Q: The target is an antibiotic biosynthesis monooxygenase family protein from Cellvibrionaceae.

Target sequence: MIHVLIERELADGMVSTYEQLLKGALRRSFVVSGFIAGEAYSDIDNPHKRILWCKWRSLEDWQRWFHSEERDSLLRQMRPMLIGNEKITVLEH

Starting nanobody, numbered sequentially along its chain: QVQLVESGGGSVQAGGSLRLSCAASGNTDRLYRMGWFRQGPGKEREGVASIEISSGTTYYTDSVKGRFTISQDNAKNTIYLQMNSLKPEDTAMYFCAGTRNYVNNYLSKIFFKYWGRGTQVTVSS

In silico complex, binder last:
Amino acid sequence: MIHVLIERELADGMVSTYEQLLKGALRRSFVVSGFIAGEAYSDIDNPHKRILWCKWRSLEDWQRWFHSEERDSLLRQMRPMLIGNEKITVLEH
Amino acid sequence: QVQLVESGGGSVQAGGSLRLSCAASGNTDRLYRMGWFRQGPGKEREGVASIEISSGTTYYTDSVKGRFTISQDNAKNTIYLQMNSLKPEDTAMYFCAGTRNYVNNYLSKIFFKYWGRGTQVTVSS
């Protein structure tokens, strides 16, 4: 079992668009093998900083999705909404 | 689909130099980052150096800083690793790797999707 923290910074004016895209992606994630749960957070002091916390059954399941064409397509849509790159932290017990 | 092919490995004496090449082919237009990883005998594969294709920004693991230089020729879809002042500890299979993912983890193998078969580098004392 692993946890994945994904940090993103949103470009000005992109909050609503990002939230709609992410909501759809999280809803679709329940059919992705190995996905268990996901929750999205905003930084209280910087509301353009977003954190997605995900739980996956295994590193292999997460890597399969991370490298998938589905994720690649999602991130291409998301890229114009972001400042800089995602910061991803993968945690195991 | 991306295919990566390494070349330039071989045997050298300590203090010597080698230059590795990695040619990328296939759907390379969206490669974001390419890099070099190495695996010594009985060790885990570790990141050595990577380069962000669009900006040319480079990253190095501490043990190779000042000795190794990663570079690119985008017209040829090729990256290079110039390895100077080689030490026996640098002996490893060297792998080229690539990713389309926009992440700040520059040398972690778990974020790289495409891998070459590797080229052997052997540094004798």

A: All structures and binding effects discussed here are computed predictions, with no experimental measurements behind them.

Q: What does Asn101→Tyr + Val103→Thr do in the nanobody's CDR3?

A: Predicted binding is weaker, so the starting design remains the baseline. Both original residues rest against the target's Phe66, and Val103 also meets its Ile88. The mutant cannot be placed reliably on the target. Extra bulk or polarity may suit this hydrophobic patch poorly.

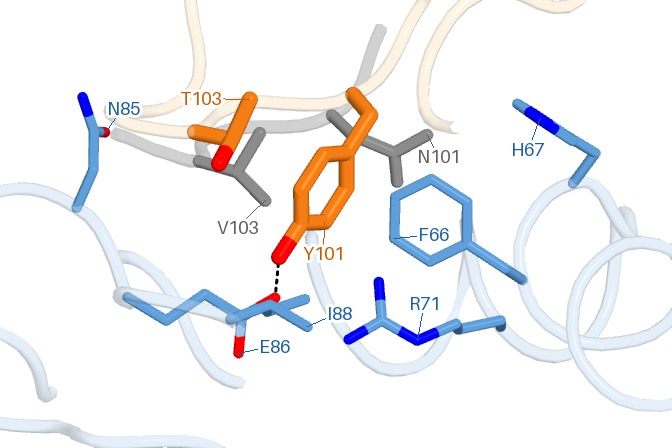
Asn101→Tyr + Val103→Thr, with old side chains in gray, new ones in orange, and target residues including Phe66 and Ile88 in blue. Dashes in these pictures mark polar contacts in a single prediction; the text follows the consensus of the predictions, so the two can differ.

Q: How about Ser54→Arg in CDR2 + Lys113→Ala in CDR3?

A: This mutant is favored by the calculation and becomes the baseline. Ala113 still leans on the target's His67 but lacks lysine's hydrogen bond to that residue's backbone. Position 54 has no lasting target contact before or after, so the contacts do not explain the gain.

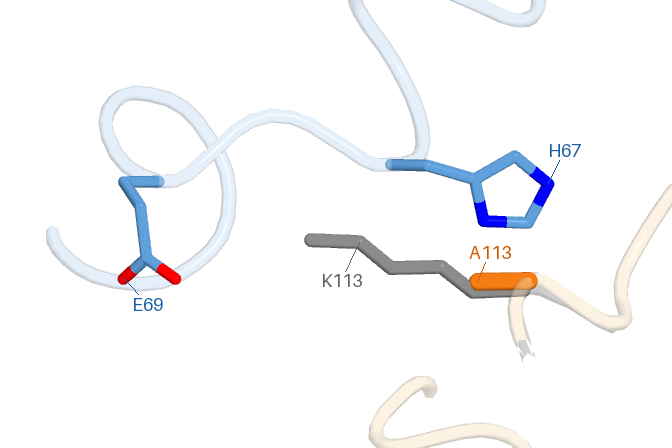
Lys113→Ala beside target His67 and Glu69.

Q: What happens with Val103→His + Phe111→Tyr, both in CDR3?

A: Predicted affinity falls sharply, and neither is kept. In the baseline, Val103 and Phe111 share the target's Phe66 and Ile88, with Phe111 also reaching its Trp62. No dependable binding arrangement emerges for the mutant, perhaps because both substitutions bring polar groups onto a largely nonpolar surface.

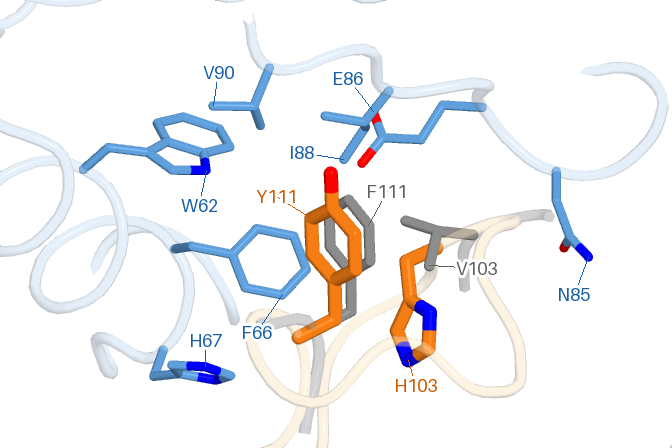
Val103→His + Phe111→Tyr with target residues including Trp62, Phe66 and Ile88.

Q: And Arg30→Lys in CDR1 + Tyr102→Val in CDR3?

A: It is a poorer predicted binder. Arg30 forms salt bridges with the target's Glu69 and Asp72; lysine loses them while staying near the positive charge of target Arg76. Val102 touches target Asn85 but gives up tyrosine's contact with Arg79 and its backbone hydrogen bond with Glu86. The nanobody's Tyr32 also loses its hydrogen bond to target Asn85.

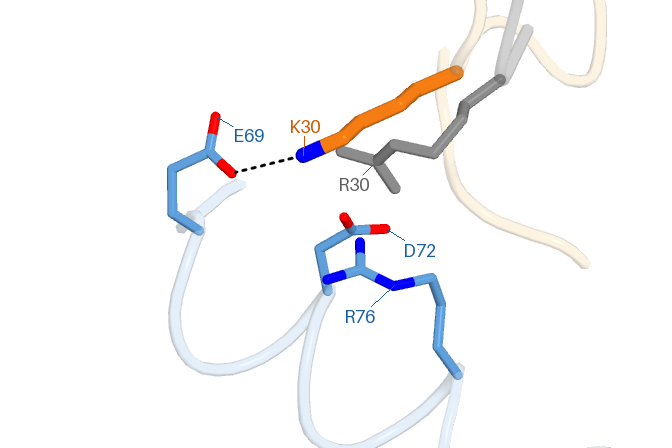
Arg30→Lys with target Glu69, Asp72 and Arg76.

Q: How does Phe111→Asn + Ala113→Pro fare?

A: The calculation strongly disfavors it. The baseline's Phe111 sits against target Trp62, Phe66 and Ile88, and Ala113 against target His67, whereas the mutant's placement is uncertain. Asparagine is probably too small and polar to replace the ring, and proline may also constrain the loop.

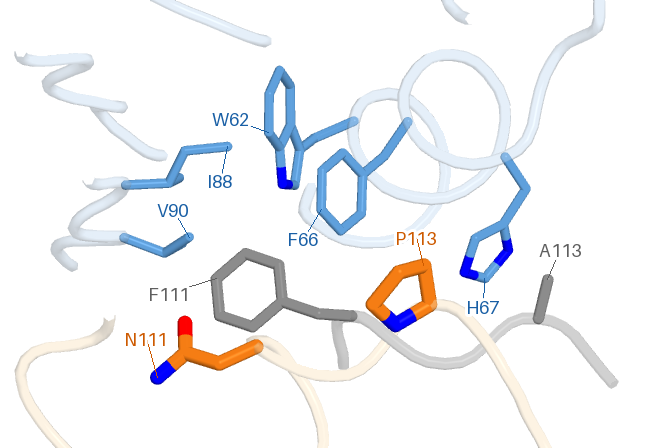
Phe111→Asn + Ala113→Pro near target Trp62, Phe66, His67 and Ile88.

Q: What about Asn101→Asp + Tyr102→Phe?

A: It is predicted to bind worse. Asp101 turns a hydrogen bond with target Arg71 into a salt bridge. Phe102 keeps tyrosine's contacts and also lies against target Leu75, Leu82, Asn85 and Glu86. These look like gains, although the nanobody's Val103 loses touch with target Phe66. That loss or the cost of partly burying a charge might matter, but the contacts give no clear explanation.

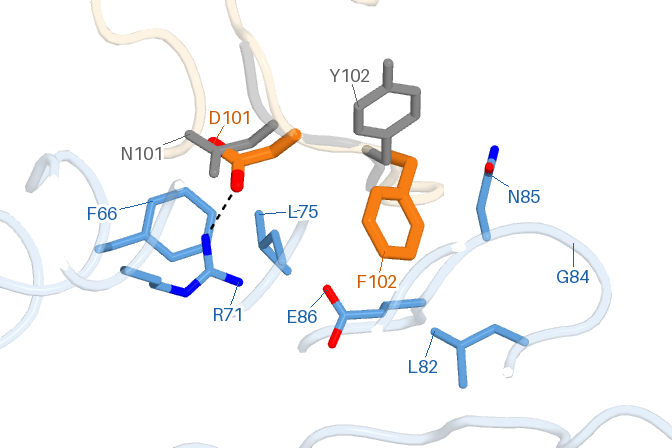
Asn101→Asp + Tyr102→Phe among target residues including Phe66, Arg71, Leu75 and Leu82.

Q: What comes of Val103→Tyr + Ala113→Thr?

A: Predicted binding is much weaker. Valine fits against target Phe66 and Ile88, and alanine against target His67, but the mutant yields no trustworthy complex to compare. Tyrosine may be too large for valine's place, though threonine could contribute too.

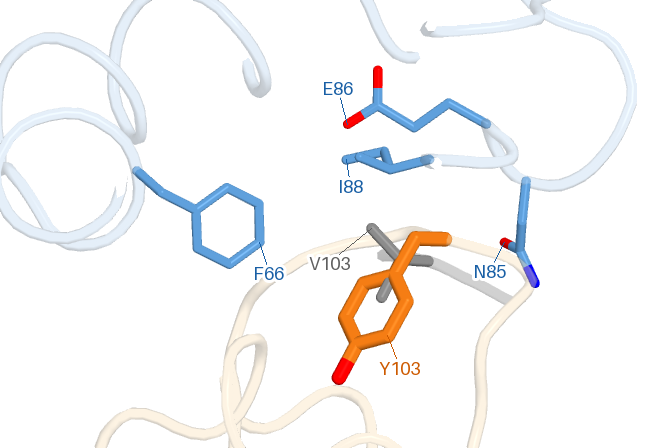
Val103→Tyr with target Phe66, Asn85, Glu86 and Ile88.

Q: And Val103→Ser + Phe112→Tyr, also in CDR3?

A: Predicted affinity falls. Ser103 makes a backbone hydrogen bond to target Asn85 but drops valine's contacts with Phe66 and Ile88. Hydrogen bonds from the nanobody's Tyr102 to target Glu86 and from its Asn104 to target Asn85 also disappear. Either ring at 112 only grazes target His67, so lost hydrophobic contact at 103 seems the likelier cause.

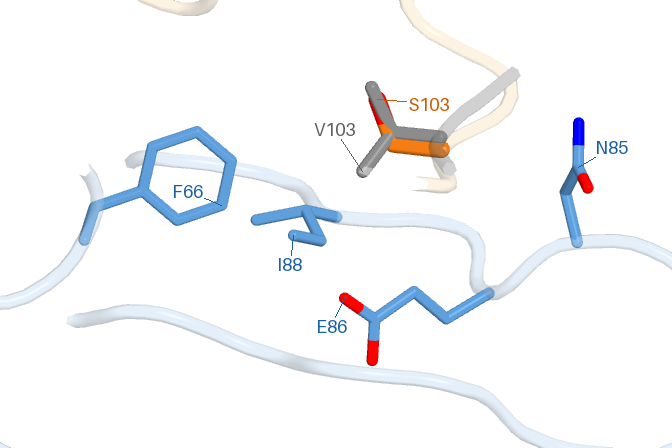
Val103→Ser beside target Phe66, Asn85, Glu86 and Ile88.

Q: What is the effect of Ile110→Phe + Phe111→Glu in the same loop?

A: This is a far poorer predicted binder. Ile110 ordinarily touches target Gln63 and Val90 while its backbone hydrogen-bonds to Gln63 and His67. The mutant has no well-defined position on the target. Glutamate would put a charge into Phe111's hydrophobic site, which is plausibly costly whatever the ring at 110 does.

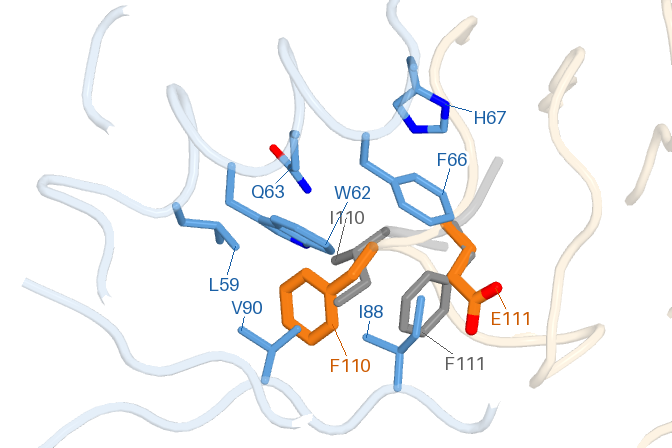
Ile110→Phe + Phe111→Glu with target residues including Trp62, Gln63, Phe66 and Val90.

Q: How does Tyr32→Arg in CDR1 + Phe111→Tyr compare?

A: It is disfavored by the calculation. Arg32 loses tyrosine's hydrogen bond to target Asn85 and sits near target Arg79, where the positive charges may repel. The nanobody's Asn104 also loses its bond to Asn85. Tyr111 keeps the contacts with target Trp62, Phe66 and Ile88 and adds a hydrogen bond to the backbone of Ile88. Tyrosine can apparently fit here, suggesting that histidine is the larger problem in Val103→His + Phe111→Tyr.

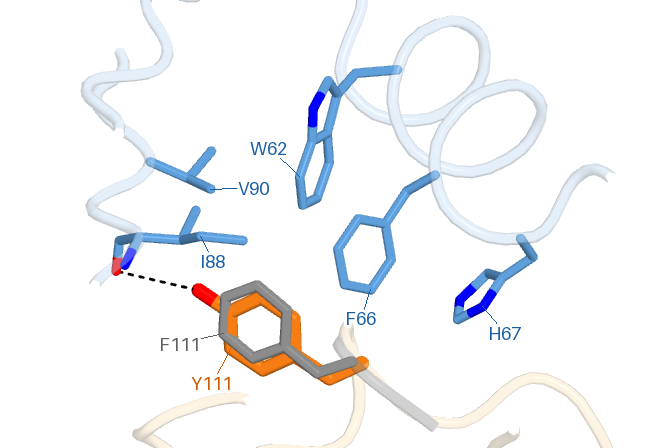
Phe111→Tyr near target Trp62, Phe66 and Ile88.

Q: What about Phe111→Ser + Ala113→His?

A: The mutant is predicted to bind far worse. Its modelled arrangement is too uncertain for contacts to be read. Serine presumably cannot cover the hydrophobic surface that Phe111 occupies, and the effect of replacing alanine beside target His67 cannot be separated from that.

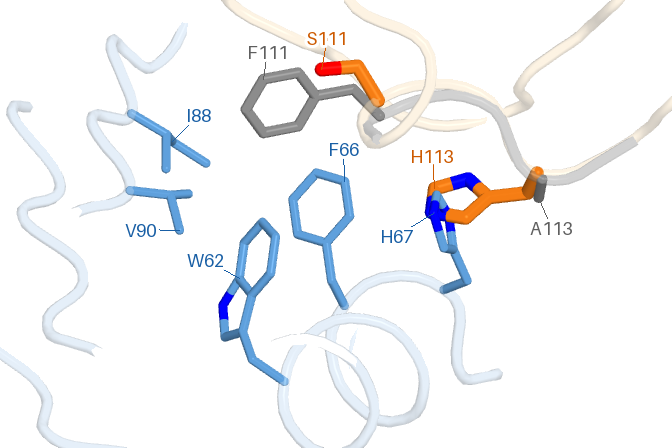
Phe111→Ser + Ala113→His, with the mutant laid onto the baseline's pose near target Trp62, Phe66, His67 and Ile88.

Q: And Ile110→Ser + Phe112→His?

A: Predicted affinity falls steeply. No convincing complex forms in the calculation. In the baseline, Ile110 rests on target Gln63 and Val90 while Phe112 merely brushes target His67, so losing isoleucine's nonpolar bulk is the more plausible cause.

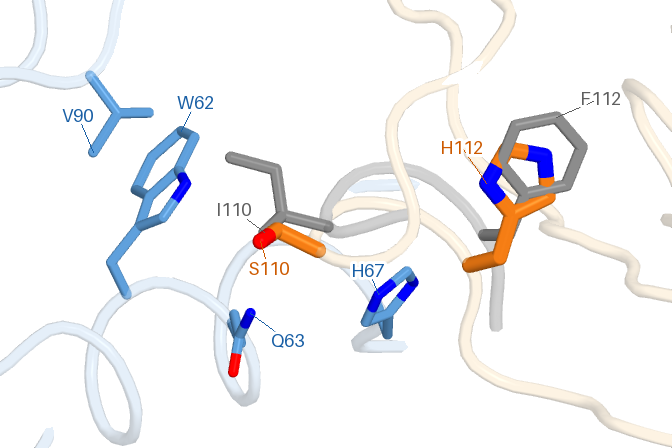
Ile110→Ser + Phe112→His with target Trp62, Gln63, His67 and Val90.

Q: What does Tyr32→Val + Ala113→Gly do?

A: Predicted affinity rises, and both substitutions join Arg54 in the baseline. Val32 gives up the hydrogen bond to target Asn85 and has no persistent contact of its own, while Gly113 meets target His67 more faintly than alanine does. These reduced contacts do not account for the improvement.

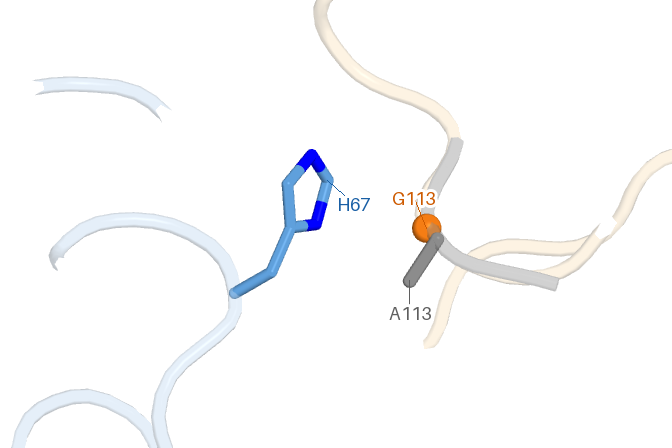
Ala113→Gly beside target His67.

Q: How about Arg33→Gly in CDR1 + Gly113→Lys?

A: It is a better predicted binder and becomes the baseline. The restored Lys113 again lies against target His67 and hydrogen-bonds to its backbone. Arg33 only skims target Asn85, and glycine makes no regular contact. Elsewhere, the nanobody's Glu52 gains a hydrogen bond to Asn85, and its Asn104 meets target Lys87. Against that, its Arg100 loses a salt bridge with target Asp72, and its Tyr102 loses the backbone bond with target Glu86. Removing arginine may make room for Glu52, but neither substitution can take the credit alone.

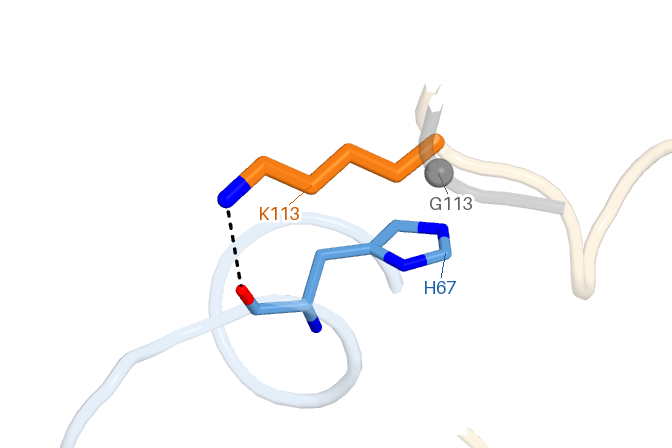
Gly113→Lys beside target His67.

Q: What happens with Ile110→Phe + Phe111→Leu?

A: Predicted binding is weaker, and the baseline stands. Phe110 preserves the backbone hydrogen bonds to target Gln63 and His67 but touches Leu59 in place of Val90. Leu111 keeps target Phe66 and Ile88 but no longer reaches Trp62. A smaller hydrophobic side chain seems to fill this site only partly, though the shift at 110 may also count.

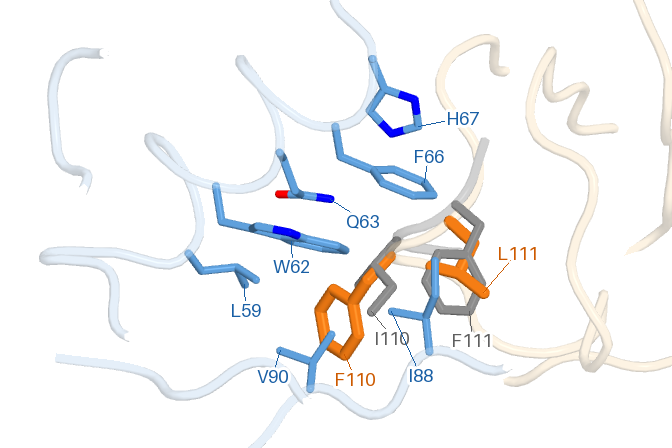
Ile110→Phe + Phe111→Leu among target residues including Leu59, Trp62, Phe66, Ile88 and Val90.

Q: How does Tyr102→Asp + Lys113→Gln fare?

A: It is heavily disfavored by the calculation. Gln113 reproduces lysine's contacts with target His67, whereas Asp102 keeps target Asn85 but loses Arg79. Hydrogen bonds from the nanobody's Glu52 to target Asn85 and from its Asn104 backbone to target Glu86 also vanish. This points toward the loss of the ring at 102, without isolating it.

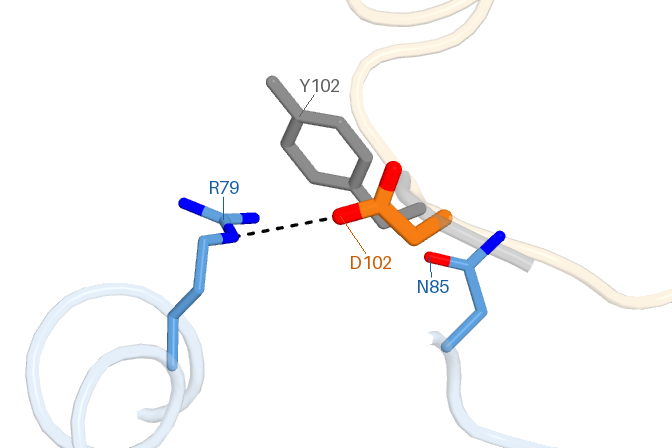
Tyr102→Asp with target Arg79 and Asn85.

Q: And Tyr102→Glu + Asn104→Trp, both in CDR3?

A: This mutant is predicted to bind much worse. Glu102 forms a salt bridge with target Arg79 in place of tyrosine's packing against Arg79 and Asn85. Trp104 still touches target Lys87 but loses the backbone pairing with Glu86, and the nanobody's Glu52 loses its bond to Asn85. An added charge pair apparently cannot make up for these changes.

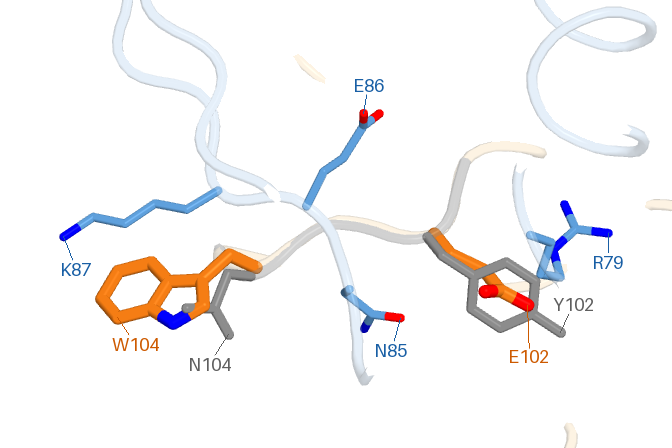
Tyr102→Glu + Asn104→Trp with target Arg79, Asn85, Glu86 and Lys87.

Q: What about Asn101→Ser + Lys113→Ser?

A: Predicted affinity falls. The serines still touch target Phe66 and His67, respectively, but the hydrogen bonds to target Arg71 and the His67 backbone are gone, probably because serine is too short. The nanobody's Arg100 gains a bond to that backbone and a salt bridge with target Asp72, seemingly too little to compensate.

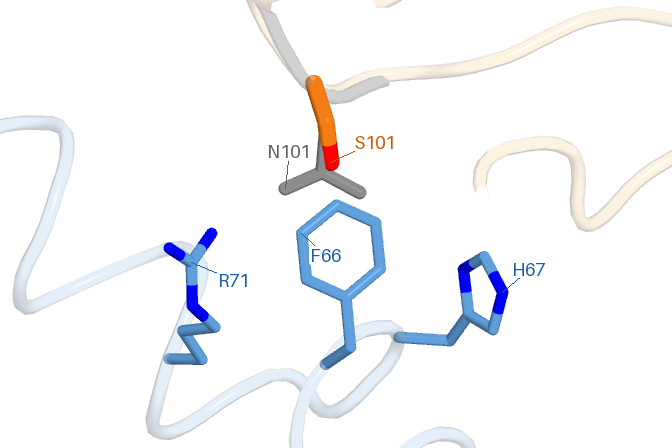
Asn101→Ser with target Phe66, His67 and Arg71.

Q: Which design comes out best overall?

A: The one carrying Tyr32→Val + Arg33→Gly + Ser54→Arg, with position 113 back to lysine. Its predicted binding is much stronger than the starting design's, and its interface is modelled with confidence. None of the three new residues holds a steady contact with the target, so their effect may be indirect.

Its sequence is: QVQLVESGGGSVQAGGSLRLSCAASGNTDRLVGMGWFRQGPGKEREGVASIEIRSGTTYYTDSVKGRFTISQDNAKNTIYLQMNSLKPEDTAMYFCAGTRNYVNNYLSKIFFKYWGRGTQVTVSS

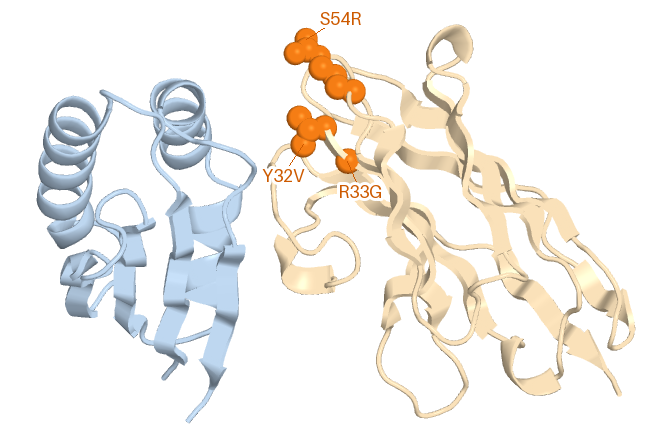
The whole final complex, with the target in pale blue, the nanobody in pale orange, and side chains that differ from the start as orange spheres.

Q: What does this target want from a binder?

A: The predictions favor an interface carried mainly by CDR3. Its hydrophobic center has Phe111 against target Trp62, Phe66 and Ile88, with Ile110 on target Val90 and a compact, nonpolar valine retained at 103. An aromatic Tyr102 lies against target Arg79 and Asn85.

Around that center they favor polar residues that reach their partners: Asn101 to target Arg71, Lys113 to the target's His67 backbone, Glu52 to target Asn85, and Asn104 pairing backbones with target Glu86. The nanobody's Arg30 and Arg100 supply positive charge for target Glu69, with Arg30 also reaching Asp72. Smaller residues are accommodated at 32 and 33.

Because the substitutions come in pairs, lessons about single positions are inferences. With that limit, the predictions argue against small or charged residues at 111, serine at 110, polar or bulky ones at 103, and acidic ones at 102. They also argue against giving up existing packing and backbone hydrogen bonds for a new salt bridge.